# Shaping a minibinder against a RimJ/RimL family N-acetyltransferase

Target, a RimJ/RimL family N-acetyltransferase from Actinomycetes: MHDATDSDECDARFMPWPVIEPLVSERVTLEPLSLDHARPMVDVLSDPALHTFTGGEPPTLDTLSTRFAAQIRGPADGSQAWFNWIVRRHDTGALVGFVQATGESQGQDMLAEIAWVIDPAHQHQGFASEATASMIGWLHAQGVTRLTAHIHPEHTVSQRVAHRRGLRPTSSIEDGEVRWESPISSPTRTVTPPGR

Starting binder, 79 residues: METLRKVMREINRNWWFLDKGMEEPAKEALEYVKELLVAVEKSPGGDPEAKERLKEMLEEQKEMIEQYIELLKEEFGEQ

Computed backbone of the complex, before any changes:
């Protein structure tokens, strides 16, 4: 069995995606997912409204820690990169949700599927819009040219966030969710968050 | 294959909210990875070190899918 790569040159060939990093914006910081987030995120993820369309039960600490370890590790084959951030608001220090991206390459193009969740206790304050804008800015800086998201047609708040970020709905439906896509020519469409 | 890539993308999203509906797609992806491991093991020729690295990568991917399936079973009632 061969060990890990012998040099930085070999590492670069096997790891084309950037390392996740903290992203600071006006009112929130996107913290790269860590095992230390598991305990406080149990409460955030236990809100029944977050599980309305997915089913399942709120997580226990043990199961959430196991999930976070897997998310941090990500898939080994290098064909995808998993980026997950916990969103912390500056004024109270509270964890308010998460944003994530799944990066893939298609030839020379870098694509990302994005998703976000803000705890209902913190909604309607523009945090989803600010956090997604921060993540998308980072993804663009890393060379991502196309974005997708899958959003339930009844989730109008999420649809407005996606629209503000420049995504538009398509006719594609997967498991009851509409696929939203950025324009093909990867324009930077950062819209002003709603009046906050 | 397309199915495997789609499943892995969905798994990243679904680590946040486990979805019972992912069990069958995840099992299909697992079987595909197992078939790839057999195919790589039996392939003739090629660089032995590249072959070993590919096997290691596929083993890690198989393990992650197995862990995900086990979590779904634990969450949704397999005993």

The site spanned a hydrophobic patch (target L45, F68, F98 and V117), strand residues around W82 and T102, and acidic loops bearing D77 and E174. The binder approached it with helix 1, the following loop and helix 3. All structures and binding effects here were computed, and none was measured. Each round introduced substitutions into the reference, the best design up to that point.

## Helix 3 and the aromatic loop

Round 1 combined E60S and F76V. Binder E60 had rested against target A76, and F76 against target G56. The variant showed poorer predicted binding. S60 hydrogen-bonded to the backbone of target A76 and touched D77, but V76 kept no lasting contact. The lost aromatic packing may have outweighed the new bond.

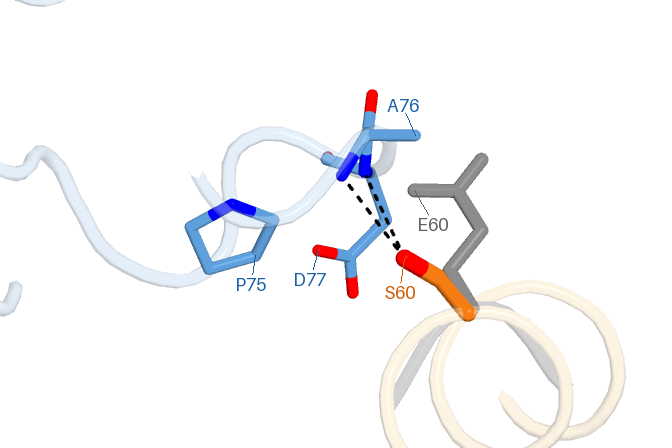
E60S beside target P75, A76 and D77, with the old side chain gray, the new one orange and target residues blue. In every panel, a dashed line is a polar contact in that particular model; the text goes by what most predictions agree on, which may be fewer bonds.

Round 2 introduced W15F and E75S. Binder W15 had lain against target R67, A70, Q71 and W82, while E75 bonded to the backbone of target E57. The modeled complex suggested tighter binding, and this variant became the reference. F15 kept all four neighbors and added a backbone hydrogen bond to target R67, while S75 only grazed the target. The smaller ring may have let the loop settle better.

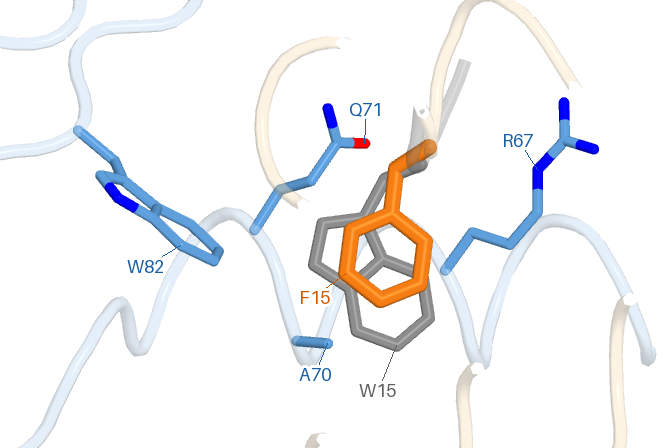
W15F among target R67, A70, Q71 and W82.

Round 3 paired L54R with M64L. Binder L54 had been clear of the interface, and M64 had touched target G74 and W82. Predicted binding was enhanced, and both substitutions were kept. The binder repositioned: L64 met target P75 and Q80, and N12 gained a hydrogen bond to target Q80. Since R54 made no lasting contact, leucine's fit was the likelier, though unproven, cause.

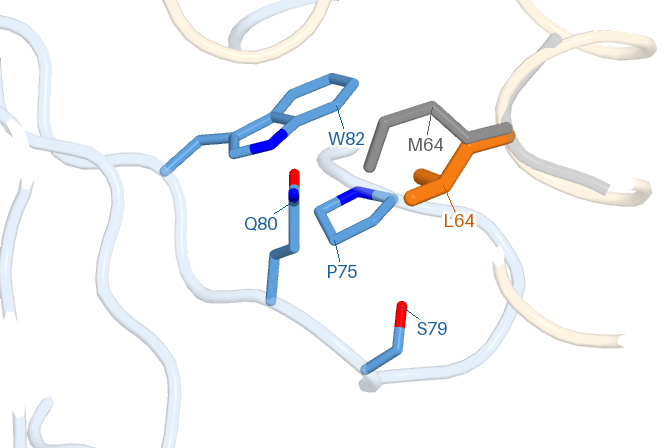
M64L near target P75, S79, Q80 and W82.

## Helix 1 and its neighbors

Round 4 tested N12R and E60D. Binder N12 had hydrogen-bonded to target Q80 and E113, and through backbone bonds to Q100 and T102; E60 had touched target S79. The pair was a large setback for predicted binding. R12 traded that network for salt bridges to target E113 and E174, and D60 placed its negative charge beside target D77. Either change could have been costly.

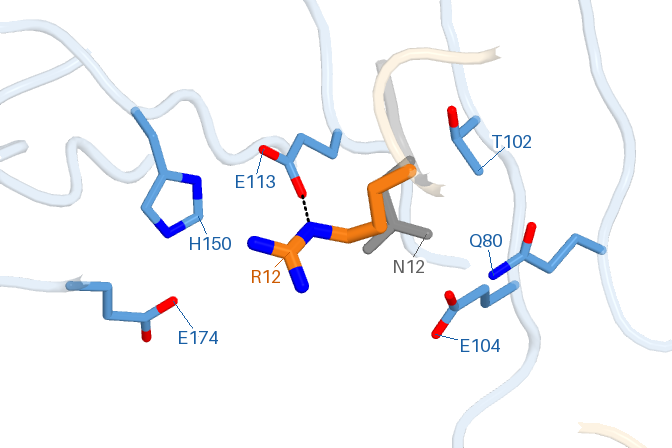
N12R near target Q80, T102, E113 and E174.

Round 5 made R9L and N12Y. Besides the N12 network, this concerned binder R9, which had touched target H150, bonded to the E174 backbone and formed a salt bridge with D175. The variant showed much poorer predicted binding, and its placement was unreliable. Leucine cannot pair with an acid, and tyrosine was plausibly too bulky for the asparagine's site.

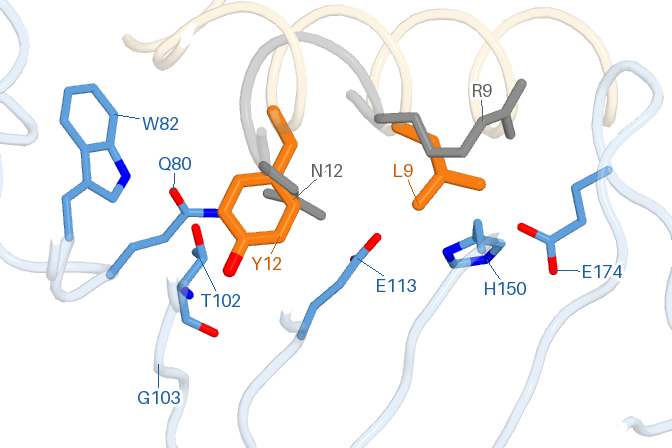
N12Y and R9L overlaid on the earlier pose, near target Q80, T102, E113 and H150.

Round 6 brought I11Q and F15M. Binder I11 had brushed target Q80 and W82, while F15 lay against target R67, A70 and W82. Modeling suggested far looser binding and could not settle on a docking position. Both tryptophan and phenylalanine had fitted position 15, so a flat ring may matter there, although glutamine's added polarity could also have contributed.

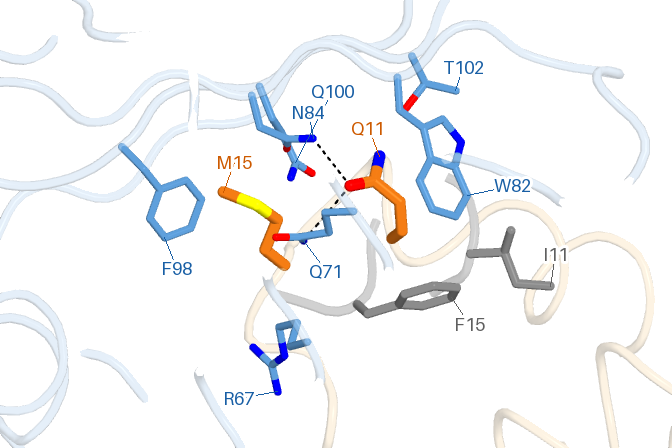
F15M and I11Q near target R67, Q71 and W82.

Round 7 combined K6Y and E74R. Binder K6 had touched target D175, and E74 target T66. Predicted binding was diminished. Both new side chains merely skimmed the target, and the binder moved, losing the N12 bonds to target Q80 and T102. This looser seating may explain the decline.

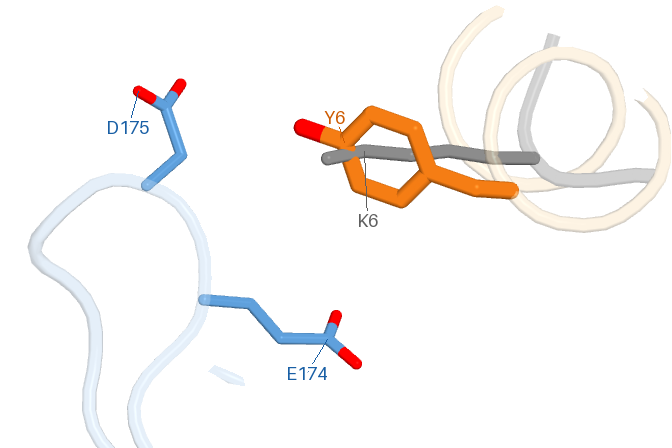
K6Y beside target E174 and D175.

Round 8 introduced M8F and E60A. Binder M8 had lacked a persistent contact, and E60 lay against target S79. The pair was a predicted improvement and became the reference. F8 brushed target Q80, A60 touched target D77, and binder Q67 gained contacts with target P75 and A76. Removing an acid near D77 may have helped, but neutral serine had accompanied a decline in round 1, so the partner substitutions could also have mattered.

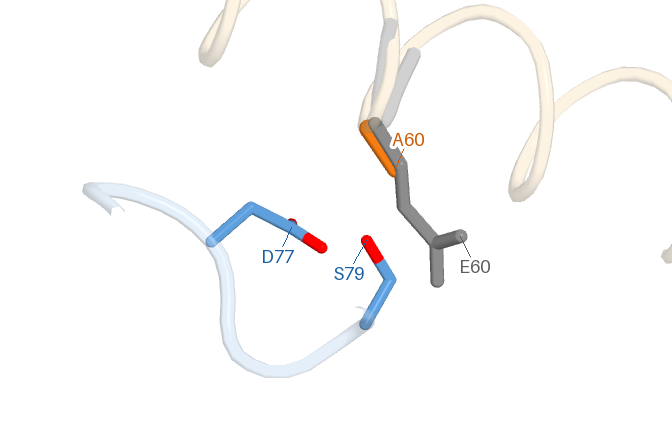
E60A beside target D77 and S79.

## The polar contacts with the target's strands

Round 9 made N12A and N14S. Binder N12 had bonded to target Q80, E113 and T102. N14 had lain against target W82 and hydrogen-bonded to N84, Q100 and T102, with a backbone bond to Q71. The variant showed much poorer predicted binding, with no trustworthy arrangement of the complex. An asparagine amide both donates and accepts hydrogen bonds, and the shorter replacements probably could not span these partners.

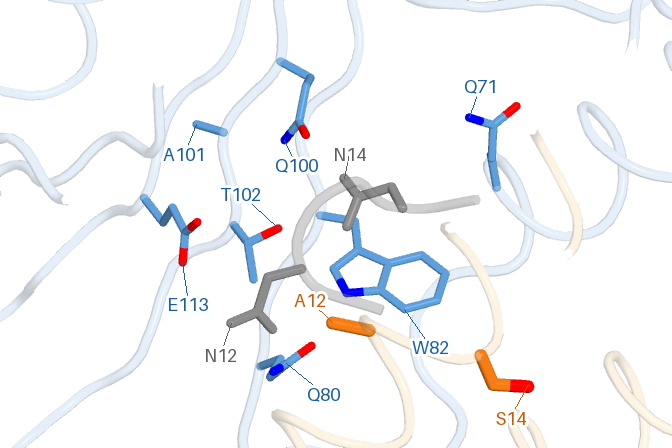
N14S and N12A overlaid on the earlier pose, near target Q80, W82, Q100, T102 and E113.

Round 10 tested N14L and E63R. Binder N14 held the network just described, and E63 sat near the like-charged target D77. The model suggested far looser binding and left the binder's position uncertain. Leucine approximates asparagine's size but has no hydrogen-bonding side chain, a loss that probably exceeded any benefit from reversing the charge.

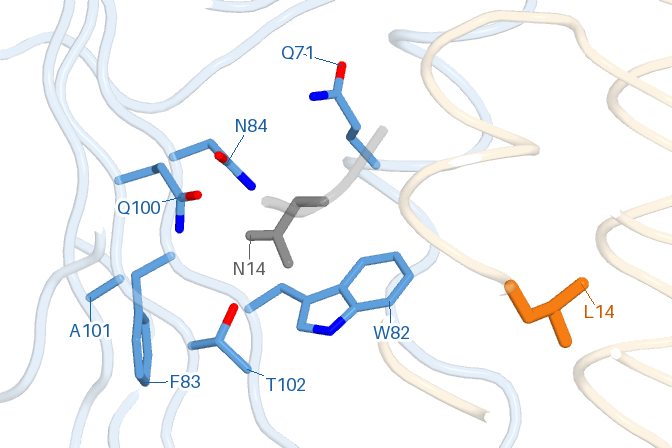
N14L overlaid on the earlier pose, near target W82, N84, Q100 and T102.

## The periphery of the interface

Round 11 paired R5T with K6M. Binder R5 had no lasting partner, whereas K6 formed a salt bridge with target D175. Predicted binding was enhanced, and both were carried forward. T5 touched target E174, and M6 lay against D175. The salt bridge thus appeared dispensable. A slender side chain may suit position 6 better than tyrosine's ring, though the threonine could equally have supplied the gain.

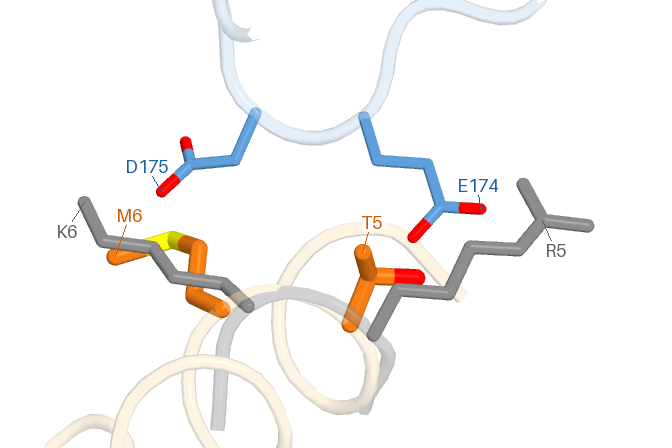
K6M and R5T beside target E174 and D175.

Round 12 introduced P44G and Y68F, at two binder positions without persistent target contacts. The pair was a setback for predicted binding. Neither new residue engaged the target, yet the binder moved: M6 left target D175, and N12 lost its bonds to target Q80 and T102. Local contacts did not explain this, though altered flexibility within the binder might.

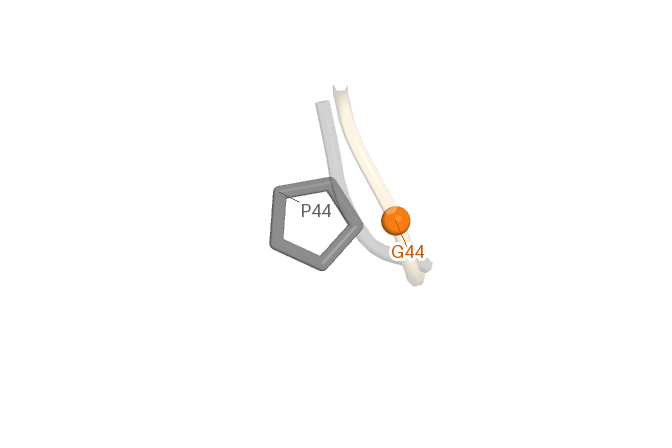
P44G, with no target residue near enough to be drawn.

## The hydrophobic patch and the edge of helix 3

Round 13 combined F17M and Q61D. Binder F17 had nestled against target T54, F98 and V117, while Q61 no longer held a contact. The variant showed much poorer predicted binding. M17 only grazed target T54, and D61 bonded to the backbone of target A76 but sat beside the acidic D77. The binder moved, shedding the same M6 and N12 contacts. Lost aromatic packing and charge repulsion probably both contributed.

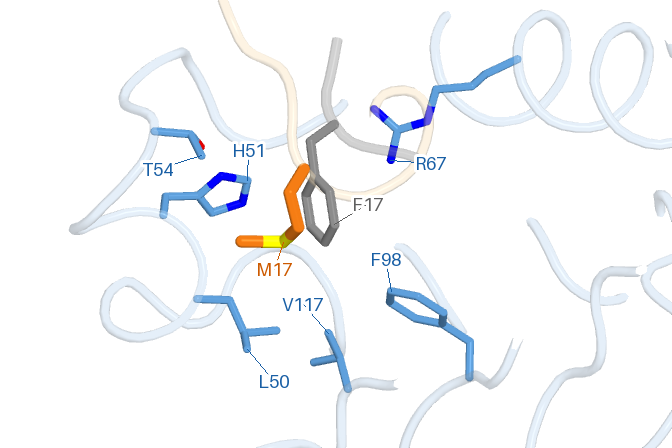
F17M near target T54, R67, F98 and V117.

Round 14 made I11M and Q61D. Binder I11 had lightly touched target Q80 and W82, and Q61 was free. The modeled complex suggested looser binding. M11 reached target W82, but D61 again neighbored target D77, and the M6 and N12 contacts were lost. The added packing apparently did not compensate.

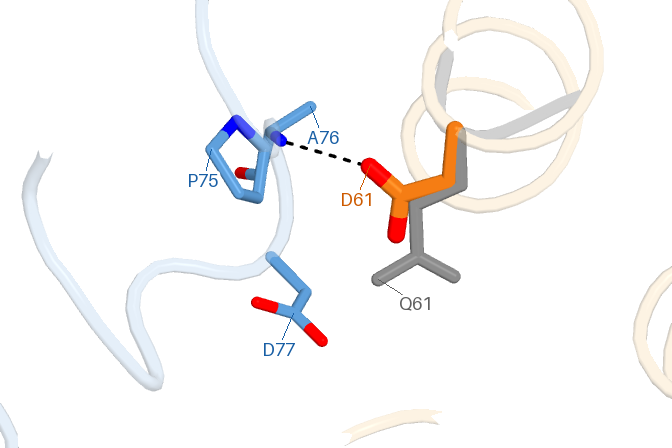
Q61D beside target P75, A76 and D77.

Round 15 tested M57V with Q61D, where neither original residue held a stable contact in the reference. Predicted binding was greatly diminished. V57 touched target A76 and D61 bonded to its backbone, while the same M6 and N12 contacts disappeared. Valine is a poor helix former and may have disturbed helix 3, but the contacts did not account for the size of the drop.

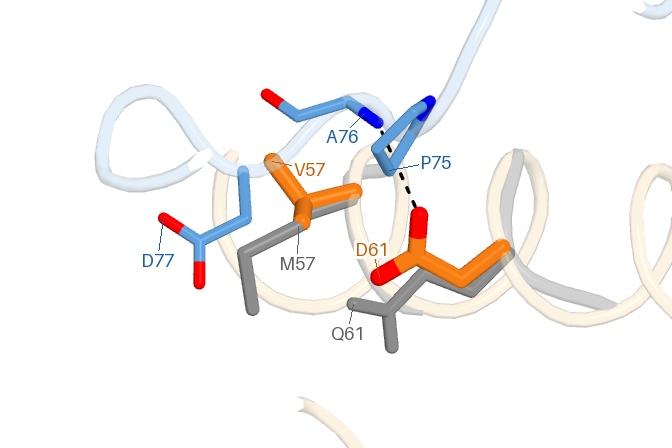
Q61D and M57V near target P75, A76 and D77.

Round 16 introduced I11M and E74K. Binder I11 had skimmed target Q80 and W82, and E74 had rested on target T66. The pair was a predicted setback. M11 met target W82 and K74 moved to target T63. The displaced binder again gave up the M6 and N12 contacts and brought its E10 near target E174, a possible source of repulsion.

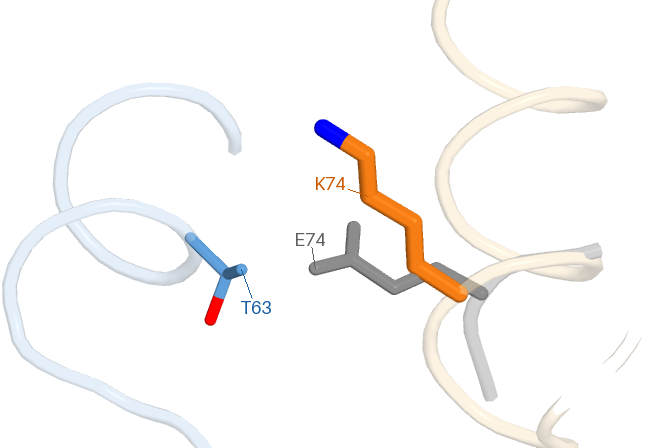
E74K beside target T63.

Round 17 paired Q61D with E74K, replacing the binder's unengaged glutamine and the glutamate against target T66. The variant showed poorer predicted binding. D61 bonded to the backbone of target A76 and K74 touched target T63, with the same losses at M6 and N12. Like arginine earlier, lysine failed to keep the T66 contact, which may have helped position helix 3.

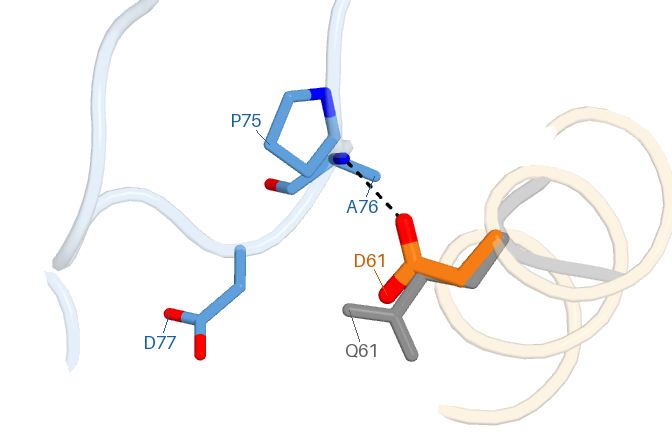
Q61D next to target P75, A76 and D77.

Round 18 combined S43D and M57V, both at binder positions with no enduring target contact. Modeling suggested looser binding. D43 stayed clear, V57 brushed target A76 and D77, and the M6 and N12 contacts were lost once more. Because such varied substitutions produced this rearrangement, it may reflect a delicately balanced pose more than any one side chain.

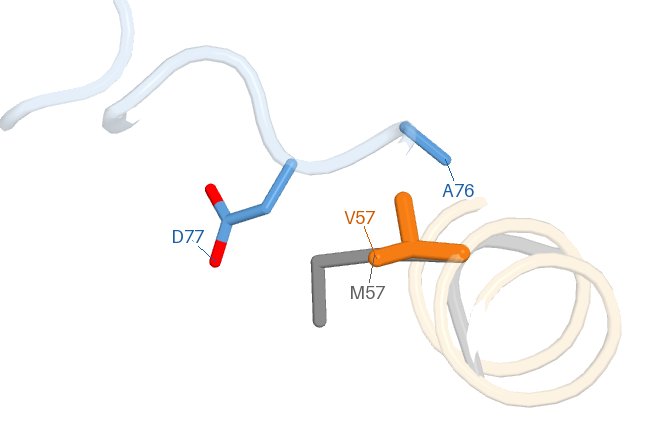
M57V near target A76 and D77.

## The resulting complex

The best design was the round 11 variant, carrying R5T, K6M, M8F, W15F, L54R, E60A, M64L and E75S. Its predicted binding was far better than that of the starting binder, and its interface was modeled with confidence.

Final binder: METLTMVFREINRNFWFLDKGMEEPAKEALEYVKELLVAVEKSPGGDPEAKERRKEMLEAQKELIEQYIELLKESFGEQ

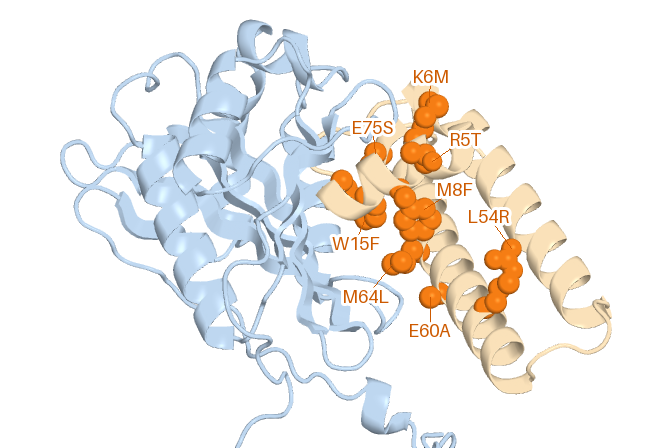
The final complex, with the target pale blue, the binder pale orange and the side chains that differ from the start as orange spheres.

## What the target asks of a binder

Substitutions always came in pairs, so individual preferences remained inferences. The predictions favored a polar center beside an aromatic cluster. Binder N12 bonded to target Q80 and E113, and N14 to target N84, Q100 and T102; every variant replacing either asparagine fared far worse in the models. Binder F15 covered target W82, and F17 met target T54, F98 and V117. W16, never substituted, lay among target L33, L45, F68 and F98.

Around this core, the predictions favored binder R9 and R13 paired with target E177, and uncharged T5 and M6 against target E174 and D175. On helix 3, they favored A60, L64 and Q67 along the target's G74 to Q80 loop, with E74 against target T66.

They disfavored variants with aspartate at binder position 60 or 61 near target D77, methionine replacing the rings at 15 or 17, valine at 57, or a basic residue at 74. New peripheral contacts generally did not improve predicted binding when the bonds from binder N12 to target Q80 and T102 were lost.